Designing an antibody Fv against FluMu gp41

A helical tyrosine, touched by two heavy-chain loops of the starting antibody, is the most distinctive residue of this site on Mu-like prophage FluMu protein gp41. All structures and binding effects here are computed predictions, not measurements.

Target: MKTRLKLGVLYNGTLHHDVLVKILTVGGECQAAEVISDLGLSDKETLSTAEQMLVDLAYLAQQVEFDGIPREAVTPAYLLDNLATDDYVLINNEINQLRKKRMGVSEDQETANEA

Starting Fv: VH: QVQLVQSGAEVKKPGSSVKVSCKASGYLSTASAISWVRQAPGQGLEYLGIIYLLNLKANYNEKFKGRVTITADKSTSTAYMELSSLRSEDTAVYYCARSNILLPLYDDLDYVWGQGTMVTVSS VL: DVVMTQSPLSLPVTLGQPASISCRSSQSLEAPFGVILLYWFQQRPGQSPRRLIYKASNRDSGVPDRFSGSGSGTDFTLKISRVEAEDVGVYYCMQSLQGRWTFGQGTKLEIK

H: and L: mark the binder's heavy and light chains, and unprefixed residues, such as that tyrosine, Y59, are the target's. Numbering is sequential along each chain. Each mutant is built on the incumbent, the best design so far, and compared with it.

L:G34E replaces a CDR-L1 glycine that grazes T85. Predicted affinity is essentially unchanged, so the incumbent stays. The pose shifts, and the glutamate finds no lasting partner.

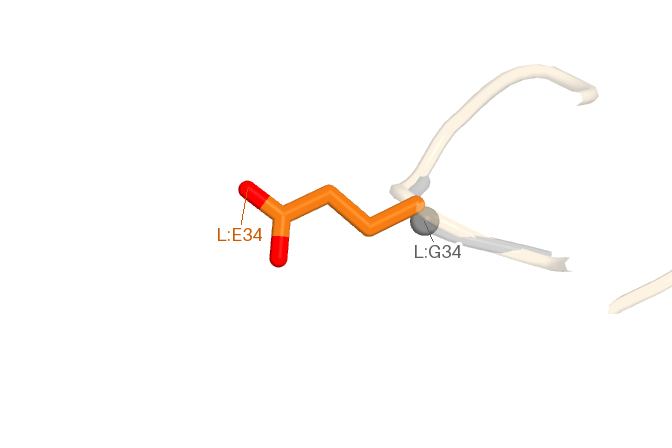
L:G34E, with old in gray and new in orange; target residues, blue elsewhere, are too distant to appear. The close-ups each come from a single predicted structure, whose polar contacts are dashed; the text counts only contacts that most of the models share.

H:L109E + L:F33W changes a CDR-H3 leucine brushing R99 and a CDR-L1 phenylalanine nestled against M53, L83, A84, T85 and Y88. The predicted effect is negative. No reliable pose emerges, so crowding by the larger tryptophan is only a guess.

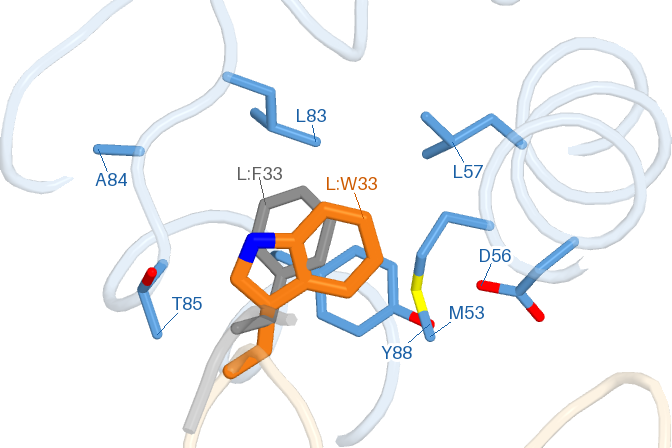
L:F33W with M53, L83, A84, T85 and Y88.

L:A31R lengthens a CDR-L1 alanine that skims T49. The modelled interaction gets stronger, and this becomes the incumbent. Arginine only brushes T49 and Q52, but the pose shifts: H:L103 meets Y59, H:L105 meets V89 and H:Y106 hydrogen-bonds to R99. The benefit may therefore be indirect.

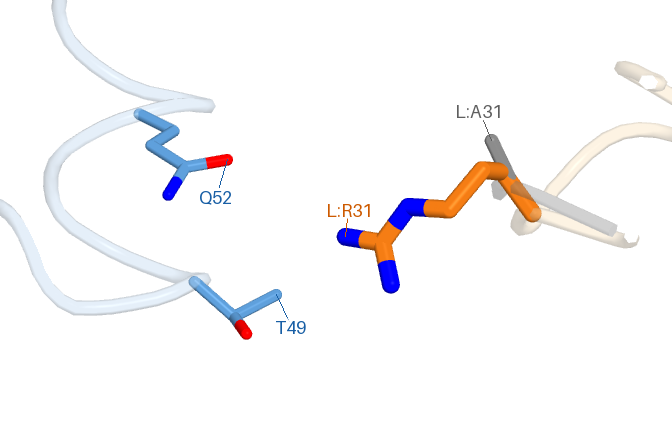
L:A31R with T49 and Q52.

H:L105F + H:D107E + L:Y54G alters a CDR-H3 leucine lying on Y88, V89 and N92, an aspartate with backbone hydrogen bonds to N96 and R99, and a framework tyrosine grazing K100. Predicted affinity falls. Phenylalanine lacks the V89 contact and glutamate the R99 bond, suggesting that larger side chains fit this stretch less well.

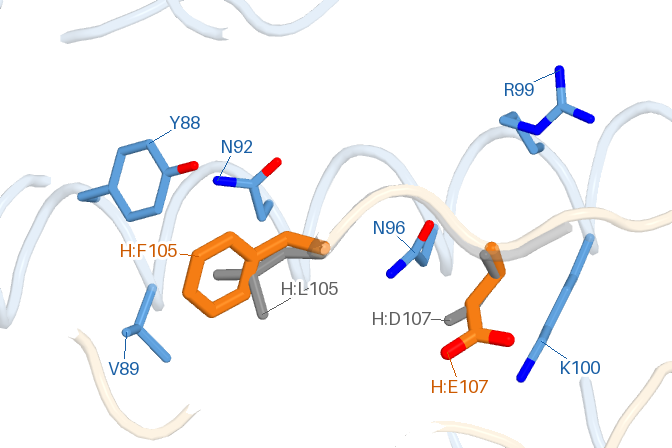
H:L105F + H:D107E with Y88, V89, N92, N96 and R99.

H:L54P + L:R100L replaces a CDR-H2 leucine resting on A33 and I36, and a CDR-L3 arginine with no steady partner. The mutant underperforms in silico. Neither new residue engages the target, and uncovering that hydrophobic patch is a likely cost.

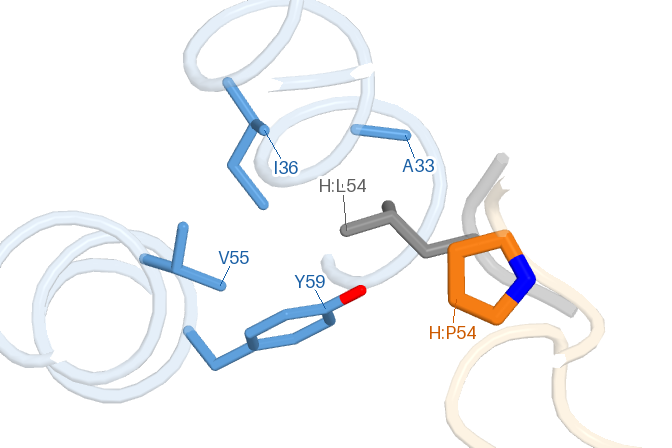
H:L54P with A33, I36, V55 and Y59.

In H:T30I + H:N55S + H:L102P, the outgoing threonine hydrogen-bonds to E29 and Y59, the asparagine bonds to the S42 backbone, and the leucine skims D56. Predicted affinity falls sharply. There is no dependable pose to inspect, but isoleucine lacks threonine's hydroxyl, and proline could distort CDR-H3.

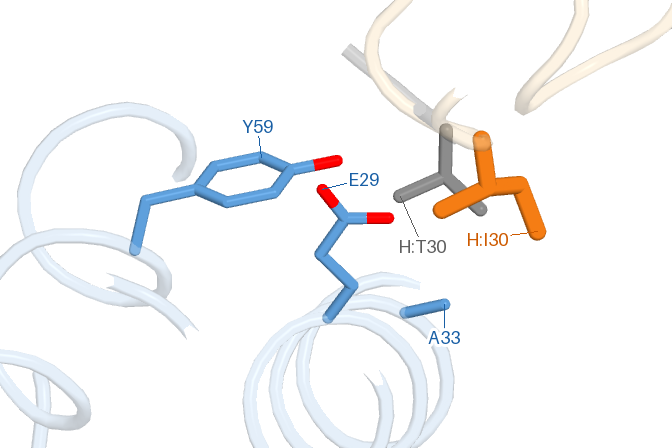
H:T30I with E29, A33 and Y59.

H:S29D + H:L109E + L:F33L changes a serine bonded to E29, a leucine now lying along R99, K100 and M103, and the phenylalanine covering M53, T85, Y88 and V89. It is predicted to bind far more weakly. The pose is uncertain; repulsion from E29 and lost hydrophobic packing are both plausible.

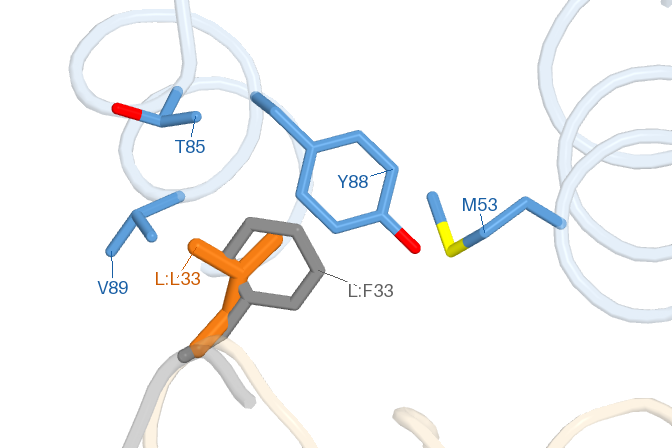
L:F33L with M53, T85, Y88 and V89.

H:N55T + H:D107S + H:L109I alters the asparagine at S42, the aspartate at N96 and R99, and the leucine along R99, K100 and M103. The predicted effect is strongly negative. No trustworthy pose explains it, although threonine and isoleucine both branch near the backbone and might strain their loops.

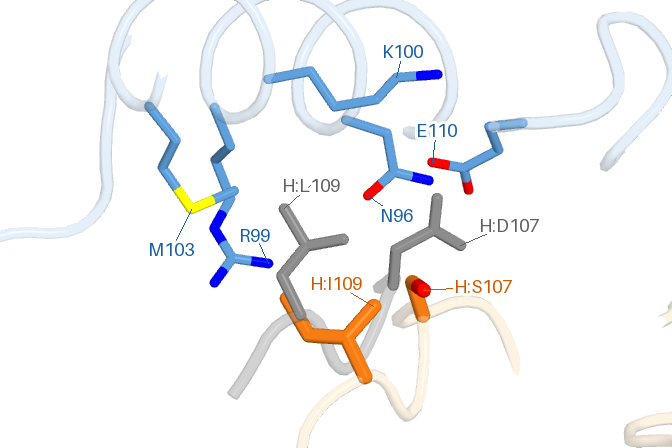
H:D107S + H:L109I with N96, R99, K100 and M103.

H:L105G + H:D110S + L:R59G replaces the leucine on Y88, V89 and N92, an aspartate brushing R99 and M103, and an unengaged CDR-L2 arginine. The modelled interaction gets weaker. In a shifted pose, H:G105 makes only a backbone hydrogen bond to N92, probably a poor trade for leucine's packing.

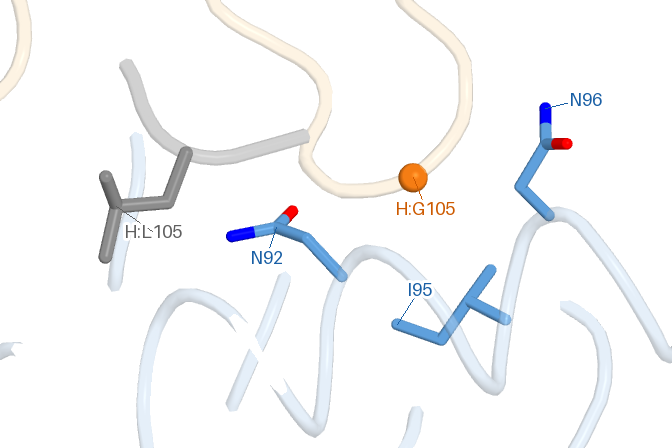
H:L105G with N92, I95 and N96.

H:L102Y + H:P104L + H:Y106Q reworks CDR-H3, where the leucine grazes D56, the proline rests on it, and the tyrosine contacts I95 and bonds to R99. Predicted affinity rises, and all three substitutions carry forward. H:Y102 reaches L47, V55 and Y59, H:L104 only skims D56, and H:Q106 hydrogen-bonds to Q63 and N92 while retaining I95. A ring on the hydrophobic patch and an amide among amides both make sense, though neither is tested alone.

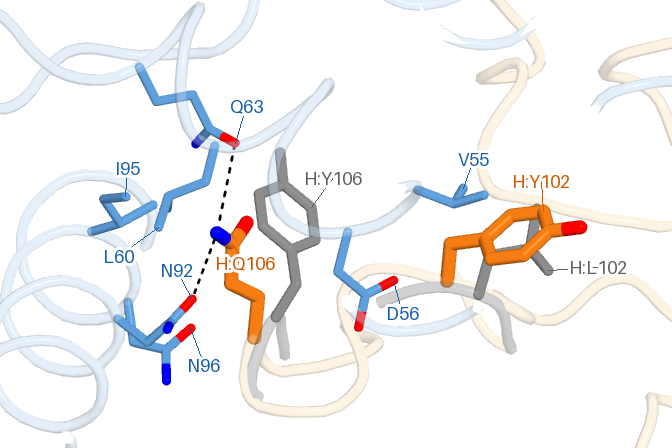
H:Y106Q + H:L102Y with V55, D56, Q63, N92 and I95.

L:R31V removes an arginine that now hydrogen-bonds to Q52. The mutant is predicted to bind more weakly. Valine makes no steady contact, and heavy-chain bonds to Y59 and Q63 disappear. This position apparently benefits from a long, polar side chain.

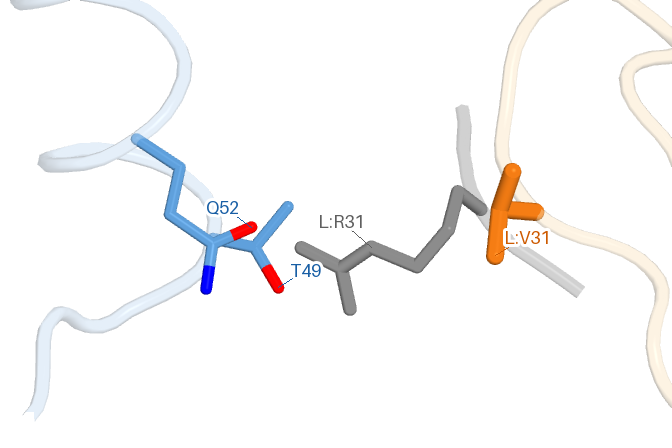
L:R31V with T49 and Q52.

H:N55S + H:Q106Y + L:R31A changes the asparagine bonded to S42, the glutamine bonded to Q63 and N92, and the arginine bonded to Q52. It underperforms in silico. Serine just brushes S42, alanine disengages, and tyrosine bonds to Q63 and R99 but leaves N92. Any of these losses could contribute.

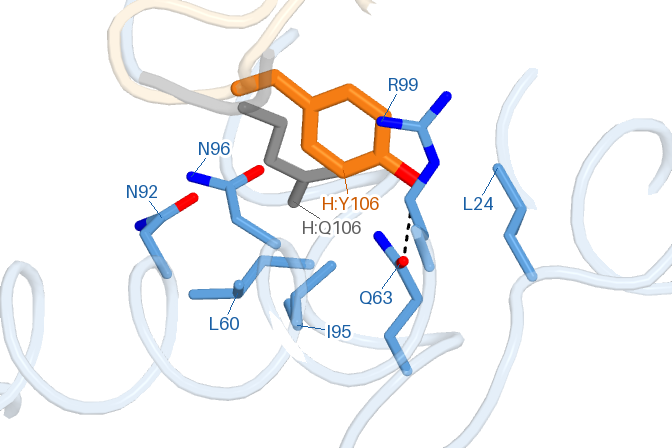
H:Q106Y with Q63, N92, I95 and R99.

H:S29K + L:R100Y replaces the serine bonded to E29 and an arginine now salt-bridged to E45. The predicted effect is negative. Lysine lies against E29 without the hydrogen bond and brings its charge near R99, while tyrosine finds no partner. Repulsion and the missing salt bridge are both likely causes.

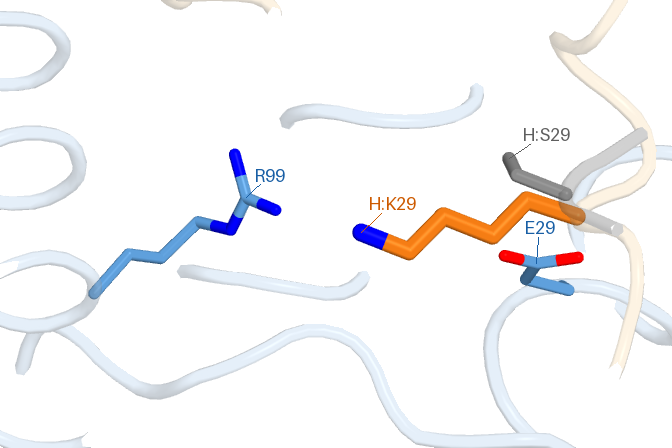
H:S29K with E29 and R99.

L:P32L + L:S96D swaps a CDR-L1 proline resting on T49 and a CDR-L3 serine with no stable target contact. The mutant outperforms in silico and becomes the incumbent. Leucine spans T49 and M53, while aspartate stays unengaged. The added hydrophobic contact is the simplest explanation, though aspartate could act indirectly.

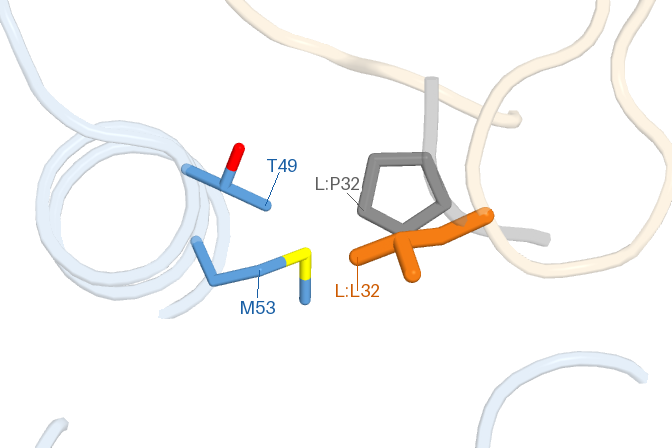
L:P32L with T49 and M53.

H:L103E + H:Q106H changes a leucine against Y59 and the glutamine that bonds to N92 and touches I95. The modelled interaction gets much weaker. The pose shifts, glutamate has no partner, histidine merely grazes Q63 and N96, and CDR-H1 loses backbone bonds to Y59. A charge probably suits the Y59 surface poorly, but histidine may share the blame.

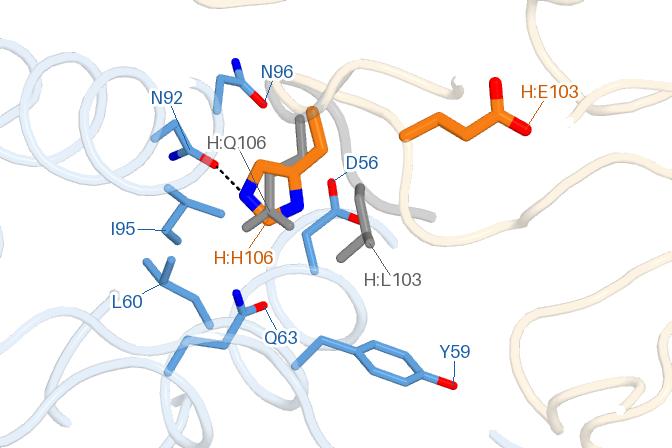
H:Q106H + H:L103E with Y59, Q63, N92, I95 and N96.

The best design overall carries H:L102Y + H:P104L + H:Y106Q + L:A31R + L:P32L + L:S96D. It is predicted to bind far more tightly than the start, with a confidently modelled interface.

Final Fv: VH: QVQLVQSGAEVKKPGSSVKVSCKASGYLSTASAISWVRQAPGQGLEYLGIIYLLNLKANYNEKFKGRVTITADKSTSTAYMELSSLRSEDTAVYYCARSNIYLLLQDDLDYVWGQGTMVTVSS VL: DVVMTQSPLSLPVTLGQPASISCRSSQSLERLFGVILLYWFQQRPGQSPRRLIYKASNRDSGVPDRFSGSGSGTDFTLKISRVEAEDVGVYYCMQDLQGRWTFGQGTKLEIK

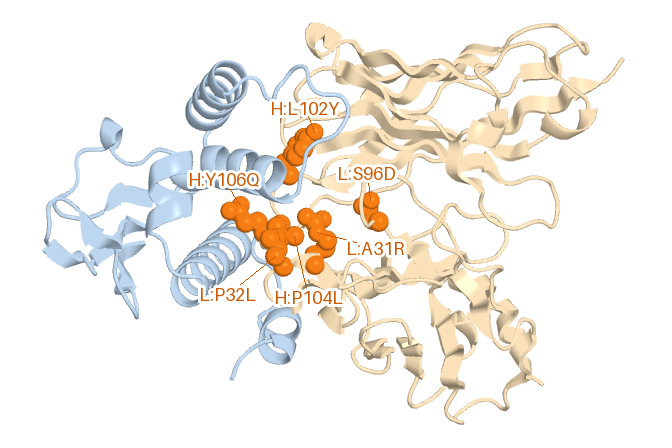
The final complex, with the target pale blue, the binder pale orange and the substituted side chains as orange spheres.

The predictions favor hydrophobic cover on the target's helices: an aromatic at H:102 and leucine at H:103 around Y59, H:L54 on A33 and I36, H:L105 and L:F33 around Y88 and V89, L:L32 on T49 and M53, and H:L109 along R99, K100 and M103.

They also favor polar groups of matching reach: small hydroxyl residues at H:29 and H:30 near E29 and Y59, asparagine at H:55 for the S42 backbone, glutamine at H:106 for N92, and aspartate at H:107 beside N96 and K100. Arginine at L:31 is supported by single substitutions, although its Q52 bond comes and goes.

Mutants that put charges at H:29, H:103 or H:109, introduce proline at H:54 or H:102, or resize H:L105 or L:F33 all have lower predicted affinity. Those substitutions come bundled with others, so treat them as risks to avoid rather than individually established penalties.